# A minibinder on the basic surface of a DUF3427 domain

The binder covered a surface of the DUF3427 domain-containing protein from Methanogenium that was built largely from loops. Arginines and a lysine made the patch basic, with asparagines, threonines and a few exposed tyrosine and leucine side chains set among them.

Target sequence: MNTSESLNLFSLYSRNDLKKLFQIEDATINNGIFKPKGHSSVWLFVTKNKTLDRTNYYDDLSDRKLTFEGQTAGRTDGMILDHEEDGNEIILFYREKRDEHPKYAFKYCGRFQYVSHSRDKPKRFDLHAMDLGVSDS

Starting minibinder, 69 residues: SEIEKIRDASKEEASFLDGILSNLIKGEVDLEKDGPDKYEKTPESVEAYNKIMNKYDVDQLYDMAEKEQ

Predicted structure:
């Protein structure tokens, strides 16, 4: 199942909304990267401005380019690196800050495709939007 | 009693929660990027981490930490 087929582009979804909608019981949904069982979809949760975090993580969405830093130890790097080979889409839930929307919701920004990466622990991934720019112009 | 049950669960949970909130306040962890790897890898510490992550949304944990500053 591709999660994107059940979502509306630019609609708001909190983690709680997604748990109820897709019956998610896995606490790893609290991470910035999550792969629900039974889906062919990797979920990215990006908050651009994290007020408490003094670490210099660099997550940014500009135009149709996403820069996303993976898990610090690299445990989930393969979810992004191999997503096409594994037959998985990557989808983005994005917000400028934790309280941008009610109930900690994210804007669903569609599908993204892995392009490249740099650094390590965490890796810094460059992804390109597949759904942005077509409906926003 | 219900009061004793809430108090006992709250003390144990509060200890694990306080540790997580302390690390957030100090800027030593990012719960979304670090996962469980920043905690001891004993069955007890992994279970405590999982218990907190199953009970709280990560955004609630950040909100609680911000309110304690």
């Amino acid at each position: 199942m591709n999660t994107s087929e059940s979502l509306n582009l630019f609609s708001l979804y909190s983690r709680n909304d997604l748990k109820k909608l897709f019956q998610i019981e896995d606490a790893t949904i609290n991470n910035g990267i999550f792969k629900p069982k039974g889906h062919s979809s990797v979920w990215l949760f990006v908050t651009k401005n994290k007020t408490l975090d003094r670490t210099n993580y660099y997550d940014d969405l500009s135009d149709r380019k996403l820069t996303f830093e993976g898990q610090t130890a690299g445990r989930t790097d393969g979810m992004i690196l191999d997503h096409e080979e594994d037959g998985n889409e990557i989808i983005l839930f994005y917000r400028e800050k934790r309280d941008e929307h009610p109930k900690y919701a994210f804007k669903y920004c569609g599908r993204f495709q892995y392009v490249s990466h740099s650094r390590d622990k965490p890796k810094r991934f460059d992804l390109h939007a597949m759904d942005l720019g077509v409906s926003d112009s | 009693s219900e009061i004793e049950k809430i108090r006992d669960a709250s003390k144990e949970e509060a200890s694990f929660l306080d540790g997580i909130l302390s690390n957030l306040i100090k800027g030593e962890v990012d719960l979304e990027k670090d996962g469980p790897d920043k905690y001891e890898k004993t069955p007890e510490s992994v279970e405590a981490y999982n218990k907190i992550m199953n009970k709280y949304d990560v955004d609630q944990l950040y909100d609680m930490a911000e309110k304690e500053q």

All structures and effects here are computational: a prediction, not an assay, decided each outcome.

Two parts of the starting binder made most of the contacts. A loop stretch from Asp30 to Asp37 lay against target Lys50, Thr72 and Arg75. The end of helix 2 and one face of helix 3 ran from target Asn30 across Arg15, Arg95 and Arg98 to Tyr104 and Leu52. Each variant was made from the running best and compared with it.

## Helix 3 at target Tyr104

The D63E variant was predicted to engage the target more strongly than the starting design did. Binder Asp63 had rested against target Tyr104, and glutamate, one methylene longer, kept that contact and added a hydrogen bond to the tyrosine. In the binder's loop, Asp34 and Asp37 gained hydrogen bonds to target Gln71, and Glu40 paired with target Arg75. The extra reach probably helped, though the benefit may have been shared with the loop. D63E was carried forward.

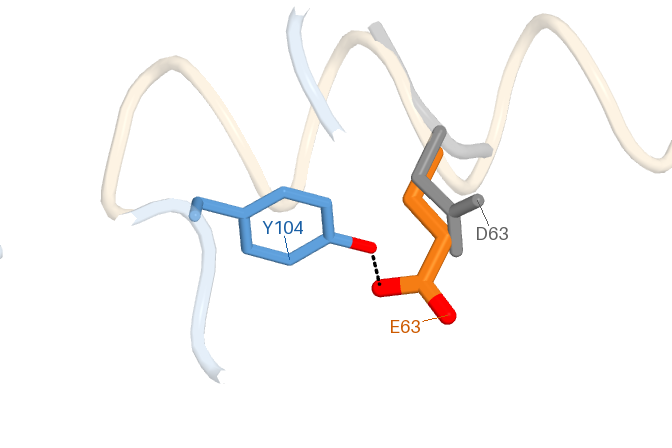
D63E beside target Tyr104, with the old side chain in gray, the new one in orange and the target in blue. These views use one predicted model apiece and draw its polar contacts as dashes; the text goes by what most predictions agree on, which may be fewer bonds.

## Helix 1, outside the contact surface

A14L seemed to leave predicted affinity intact. Neither alanine nor leucine at this helix 1 position made a lasting contact with the target, so the added hydrophobic surface apparently had nothing to offer the interface. The running best kept Ala14.

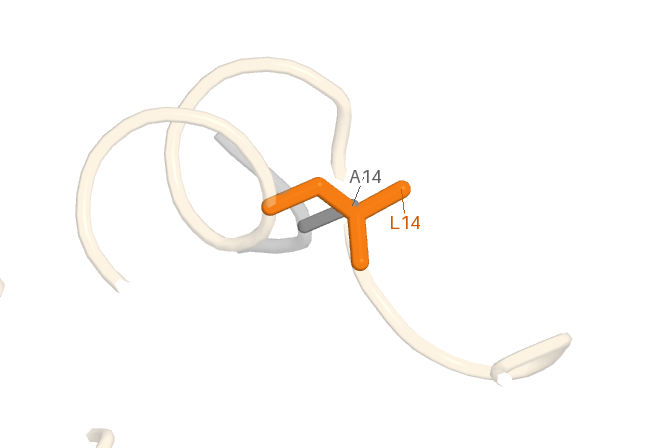
A14L, with no target residue near enough to be drawn.

The D18M variant bound the target better in the prediction. The contacts did not explain this, since neither aspartate nor methionine steadily touched the target. Methionine suits a helix better than aspartate does and might have stabilized helix 1, but that is conjecture. D18M joined D63E in the running best.

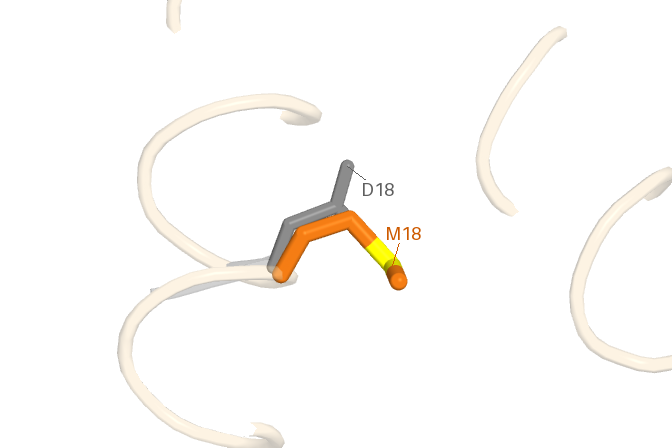
D18M, with no target residue within drawing range.

## Helix 3 and the segment leading into it

For the modelled complex, D57N was a strongly affinity-reducing change. Binder Asp57, in the linker before helix 3, had only grazed target Arg15, Asn16 and Asn30, whereas asparagine formed a hydrogen bond to Asn16. Farther off, binder Glu40 lost its salt bridge to target Arg75, and binder Lys41 brought a positive charge near that arginine. Those shifts may have outweighed the new bond, but the local contacts gave no reason for so large a loss. Asp57 stayed.

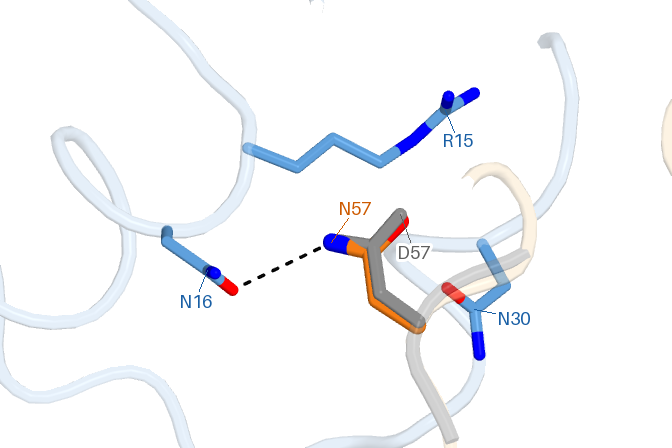
D57N with target Arg15, Asn16 and Asn30.

The E63Q variant was predicted to engage the target far less strongly than the running best did. Glutamine preserved both the packing and the hydrogen bond with target Tyr104, yet the loop contacts that had arrived with D63E disappeared. Since aspartate offered the charge and glutamine the length, and glutamate outdid both, the position probably needed the two together near this basic surface. Glu63 was retained.

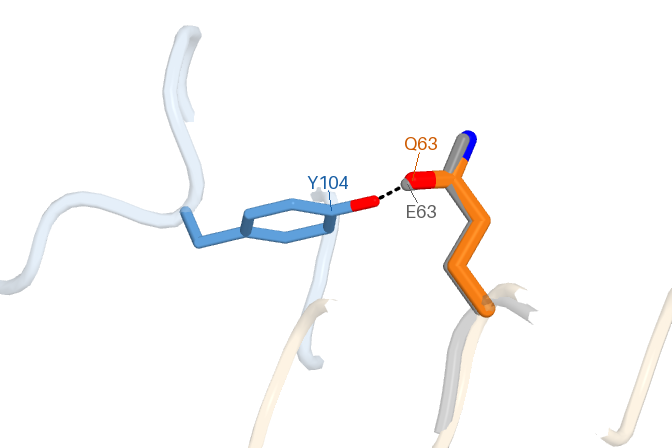
E63Q beside target Tyr104.

E66F appeared to diminish computed affinity sharply. Binder Glu66, late in helix 3, had hydrogen-bonded to target Thr51 and leaned on target Leu52. A phenyl ring could not make that bond, and it did not settle on the leucine either, merely brushing Thr51. Target Arg75 again lost binder Glu40 and acquired Lys41 as a neighbor. The site seemed to prefer a polar partner, and the replacement was dropped.

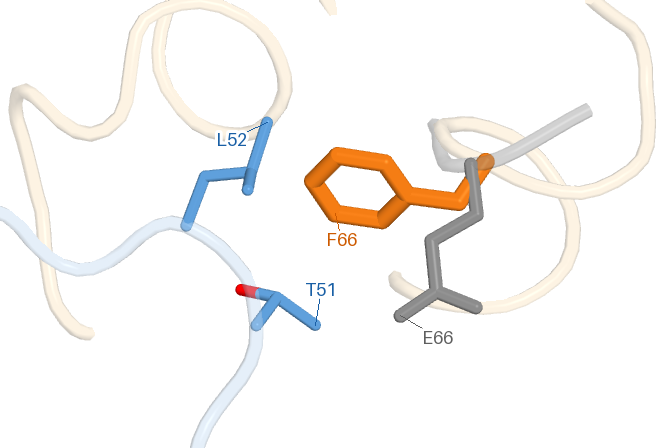
E66F with target Thr51 and Leu52.

The Y62A variant bound worse, according to the prediction. The ring of binder Tyr62 had reached from helix 3 to lie against target Leu52 and Arg98, and alanine kept only the Arg98 contact. That arginine also changed binder partners, leaving Glu32 and Asp59 for Glu66. The tyrosine probably both filled space and helped position the arginine, and it was kept.

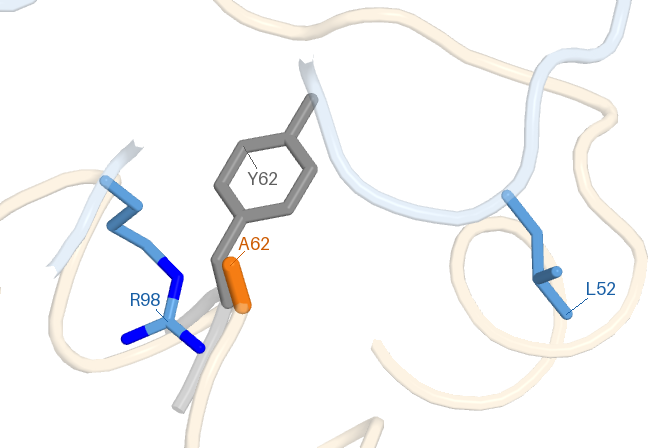
Y62A with target Leu52 and Arg98.

In the computed complex, N54K reduced affinity by a large margin. Binder Asn54, on helix 2, had made glancing contact with target Glu25 and Ala27. Lysine skimmed only Ala27 and formed no salt bridge with the glutamate, while binder Glu40 parted from target Arg75. Added positive charge may have been unwelcome against a basic patch, though such faint contacts hardly accounted for the size of the effect. Asn54 remained.

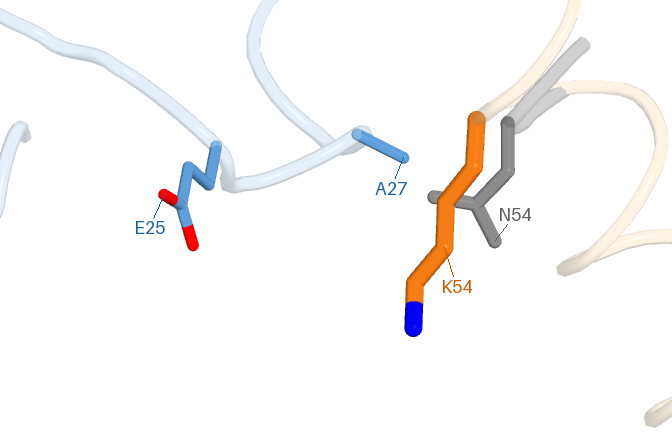
N54K with target Glu25 and Ala27.

The Y56T variant was expected to hold the target much less strongly than the running best did. Binder Tyr56, in the linker, had hydrogen-bonded through its backbone to target Asn30. Threonine lost that bond and just reached target Lys19, and the links from binder Asp34 to target Gln71 and from binder Glu40 to target Arg75 also went. Because the bond to Asn30 came from the main chain, the ring's likely role was to hold the linker in shape. The replacement was discarded.

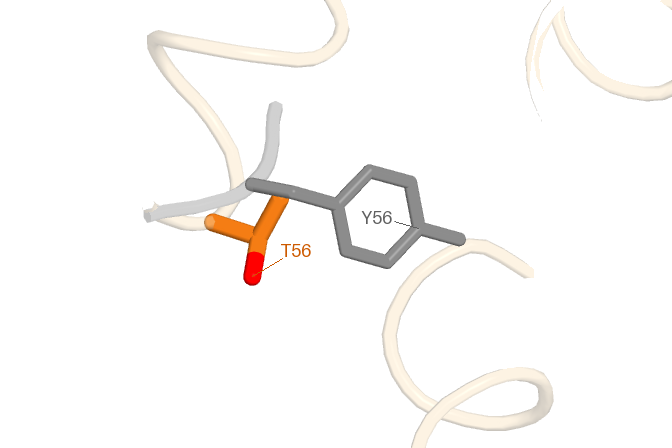
Y56T, with no target residue close enough to be shown.

## The acidic loop and the Arg15 patch

D34E seemed to weaken predicted binding. Binder Asp34 had hydrogen-bonded to target Tyr57 and Thr72 and, through its backbone, to target Gln71. Glutamate bonded to and lay against Tyr57 but let go of the other two. Binder Glu40 and Glu66 also lost their bonds to target Arg75 and Thr51, respectively. With the charge unchanged, the extra length was probably a poor fit for this part of the loop, and Asp34 stayed.

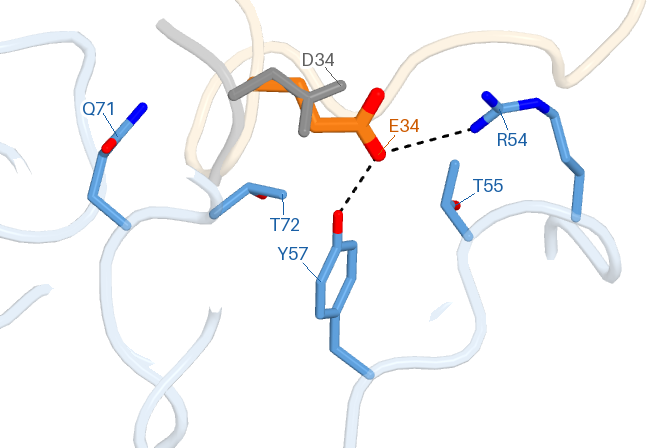
D34E with target Arg54, Thr55, Tyr57, Gln71 and Thr72.

The E32L variant was modelled as binding far worse. Binder Glu32 had formed salt bridges from the loop to target Arg15, Lys50 and Arg98, touched target Asn31 and paired backbones with target Gly32. With leucine, the binder could not be placed reliably on the target, so there were no new contacts to read. Removing a carboxylate shared among these positive groups most likely removed an anchor. Glu32 was retained.

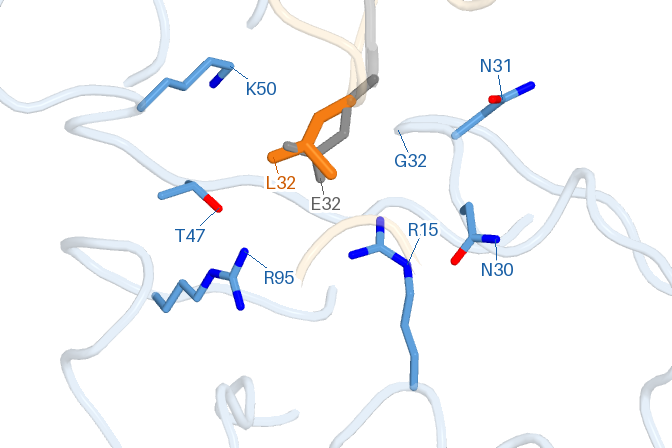
E32L among target residues including Arg15, Asn31, Gly32, Lys50 and Arg95.

For the predicted complex, V58N was a severely affinity-reducing change. Binder Val58, at the start of helix 3, had nestled against target Arg15 and Asn30, with its backbone bonded to the latter. The asparagine variant yielded no trustworthy binding arrangement. A compact nonpolar group presumably suited this spot better than an amide, which is costly to take out of water. The running best kept Val58.

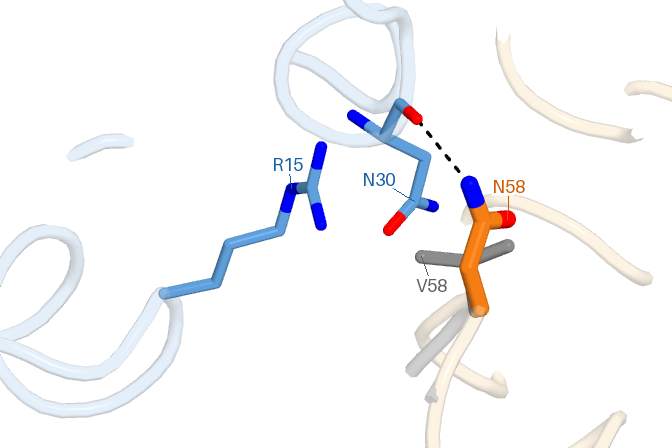
V58N with target Arg15 and Asn30.

The E40Q variant was computed to engage the target less strongly than the running best did. Binder Glu40 had paired with target Arg75, whereas the neutral glutamine found no steady partner. No other contact changed, which made this fairly direct evidence that the loop's salt bridge contributed. Glu40 stayed.

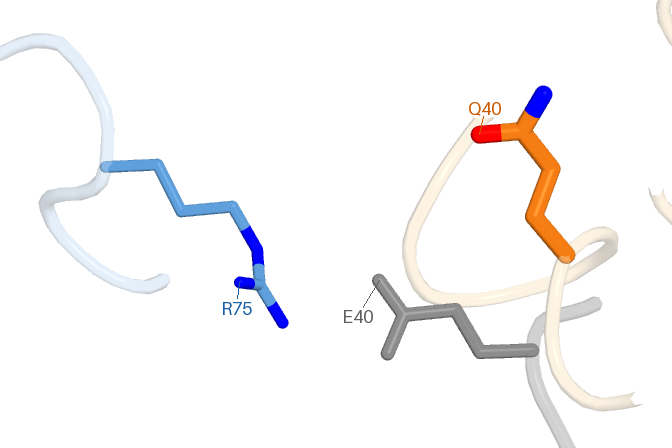
E40Q beside target Arg75.

## The linker and the start of helix 3

Q60E appeared to enhance predicted affinity. Neither side chain at this helix 3 position held a target contact, but the interface rearranged elsewhere. Binder Asp34 traded its hydrogen bond to target Tyr57 for a salt bridge with target Arg54, binder Tyr62 bonded to target Asp53, and the backbone of binder Lys33 bonded to target Gln71. Some loop packing against target Asn31 and Tyr57 was given up. Longer-range attraction to the basic surface was a plausible cause, and Q60E was carried forward with D18M/D63E.

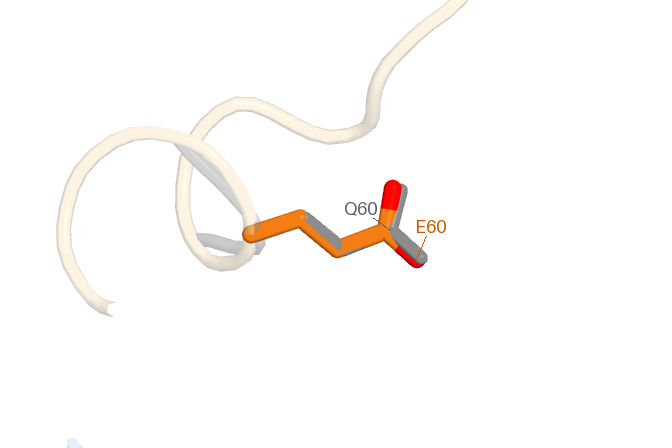
Q60E, with no target residue near enough to appear.

The Y56L variant bound much worse in the model. Leucine only brushed target Asn30, without the backbone hydrogen bond made by binder Tyr56, and the polar contacts gained with Q60E were undone. As neither threonine nor leucine could stand in, the linker seemed to need something particular to tyrosine, perhaps its large flat ring. Tyr56 was kept.

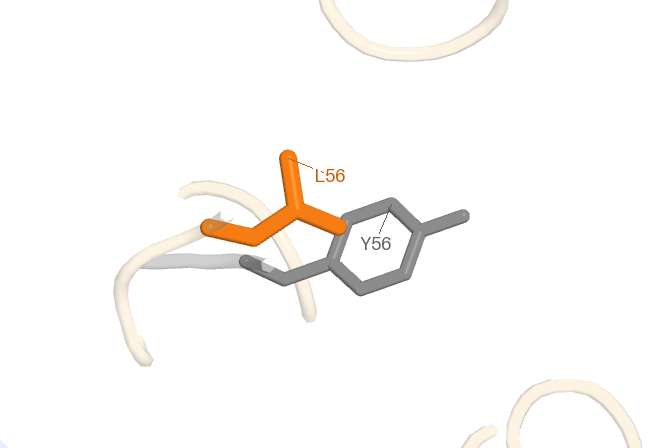
Y56L, with no target residue within drawing range.

In the modelled complex, D57T was an affinity-neutral change. Threonine grazed target Arg15, Asn16 and Asn30 just as aspartate had. Among the shifts elsewhere, binder Glu60 gained a hydrogen bond to target Asn16, while binder Glu66 lost its bond to target Thr51. Loss of charge alone was therefore a doubtful explanation for D57N, although Glu60 was now present and may have compensated. The running best was unchanged.

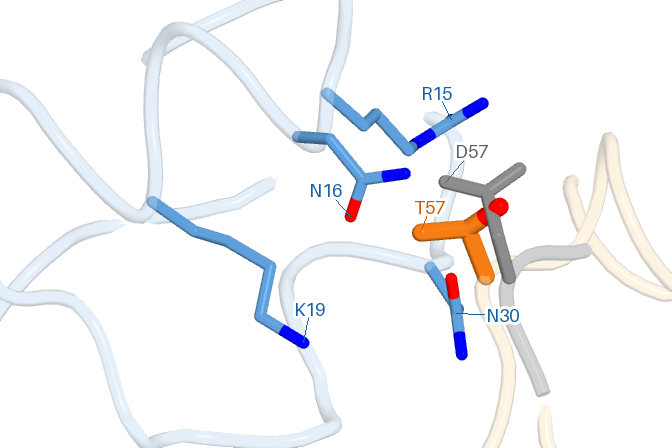
D57T with target Arg15, Asn16, Lys19 and Asn30.

## The loop proline and the C-terminus

The P36Q variant was predicted to engage the target far more weakly than the running best did. Neither residue at this loop position made a steady target contact. Even so, the bonds from binder Lys33, Asp34 and Tyr62 to target Gln71, Arg54 and Asp53, respectively, gave way to loop packing against target Tyr57 and Asn31. Proline restricts the backbone and probably held the loop in a useful shape. It was retained.

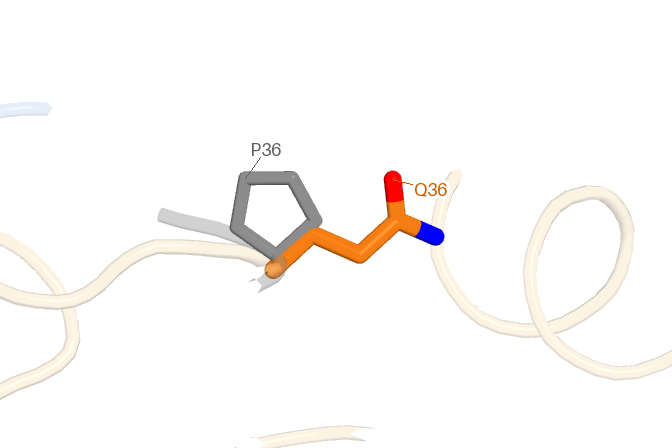
P36Q, with no target residue close enough to be drawn.

Q69K seemed to lower computed affinity. The binder's terminal residue lightly touched target Leu52 as either glutamine or lysine, so the contacts offered no explanation. Repulsion from the basic surface was a possibility, as with N54K. The replacement was not adopted.

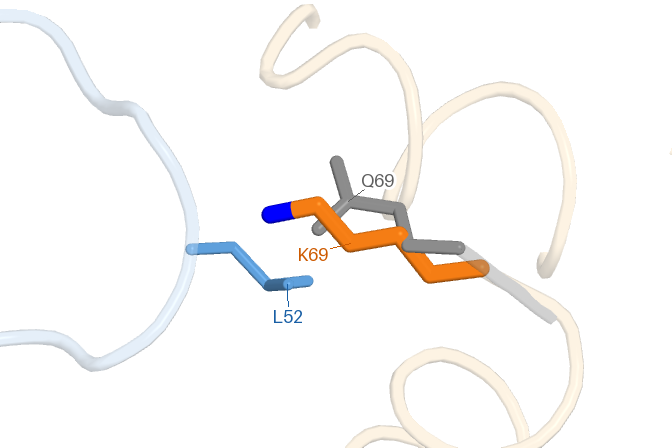
Q69K beside target Leu52.

## The whole interface

The best design overall was D18M/Q60E/D63E. It was predicted to bind far better than the starting design, and its interface was modelled with confidence.

Final sequence: SEIEKIRDASKEEASFLMGILSNLIKGEVDLEKDGPDKYEKTPESVEAYNKIMNKYDVDELYEMAEKEQ

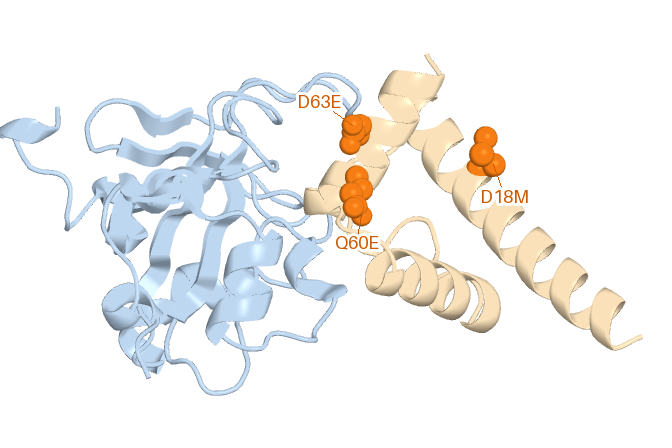
The final complex, with the target in pale blue, the binder in pale orange and the side chains of D18M/Q60E/D63E as orange spheres.

The predictions favored an acidic binder with carefully placed carboxylates. Binder Glu32 sat among target Arg15, Lys50 and Arg98, and binder Glu40 met target Arg75. Binder Asp30, Asp37 and Asp59 also formed salt bridges, though they were never varied. Length mattered along with charge, as the shorter aspartate was preferred at binder position 34 and the longer glutamate at 63.

Around these charges, the models favored a small nonpolar valine at binder position 58, a bulky tyrosine at 62 against target Arg98, and a hydrogen-bonding glutamate at 66. Binder Tyr56 and Pro36 appeared to support the backbone, while Met18 and Glu60 helped without any steady target contact. The changes to avoid, by these predictions, were neutralizing the acids in firm contact with the target, replacing those tyrosines or the proline, putting a polar amide at position 58, and adding lysine at the rim of the interface.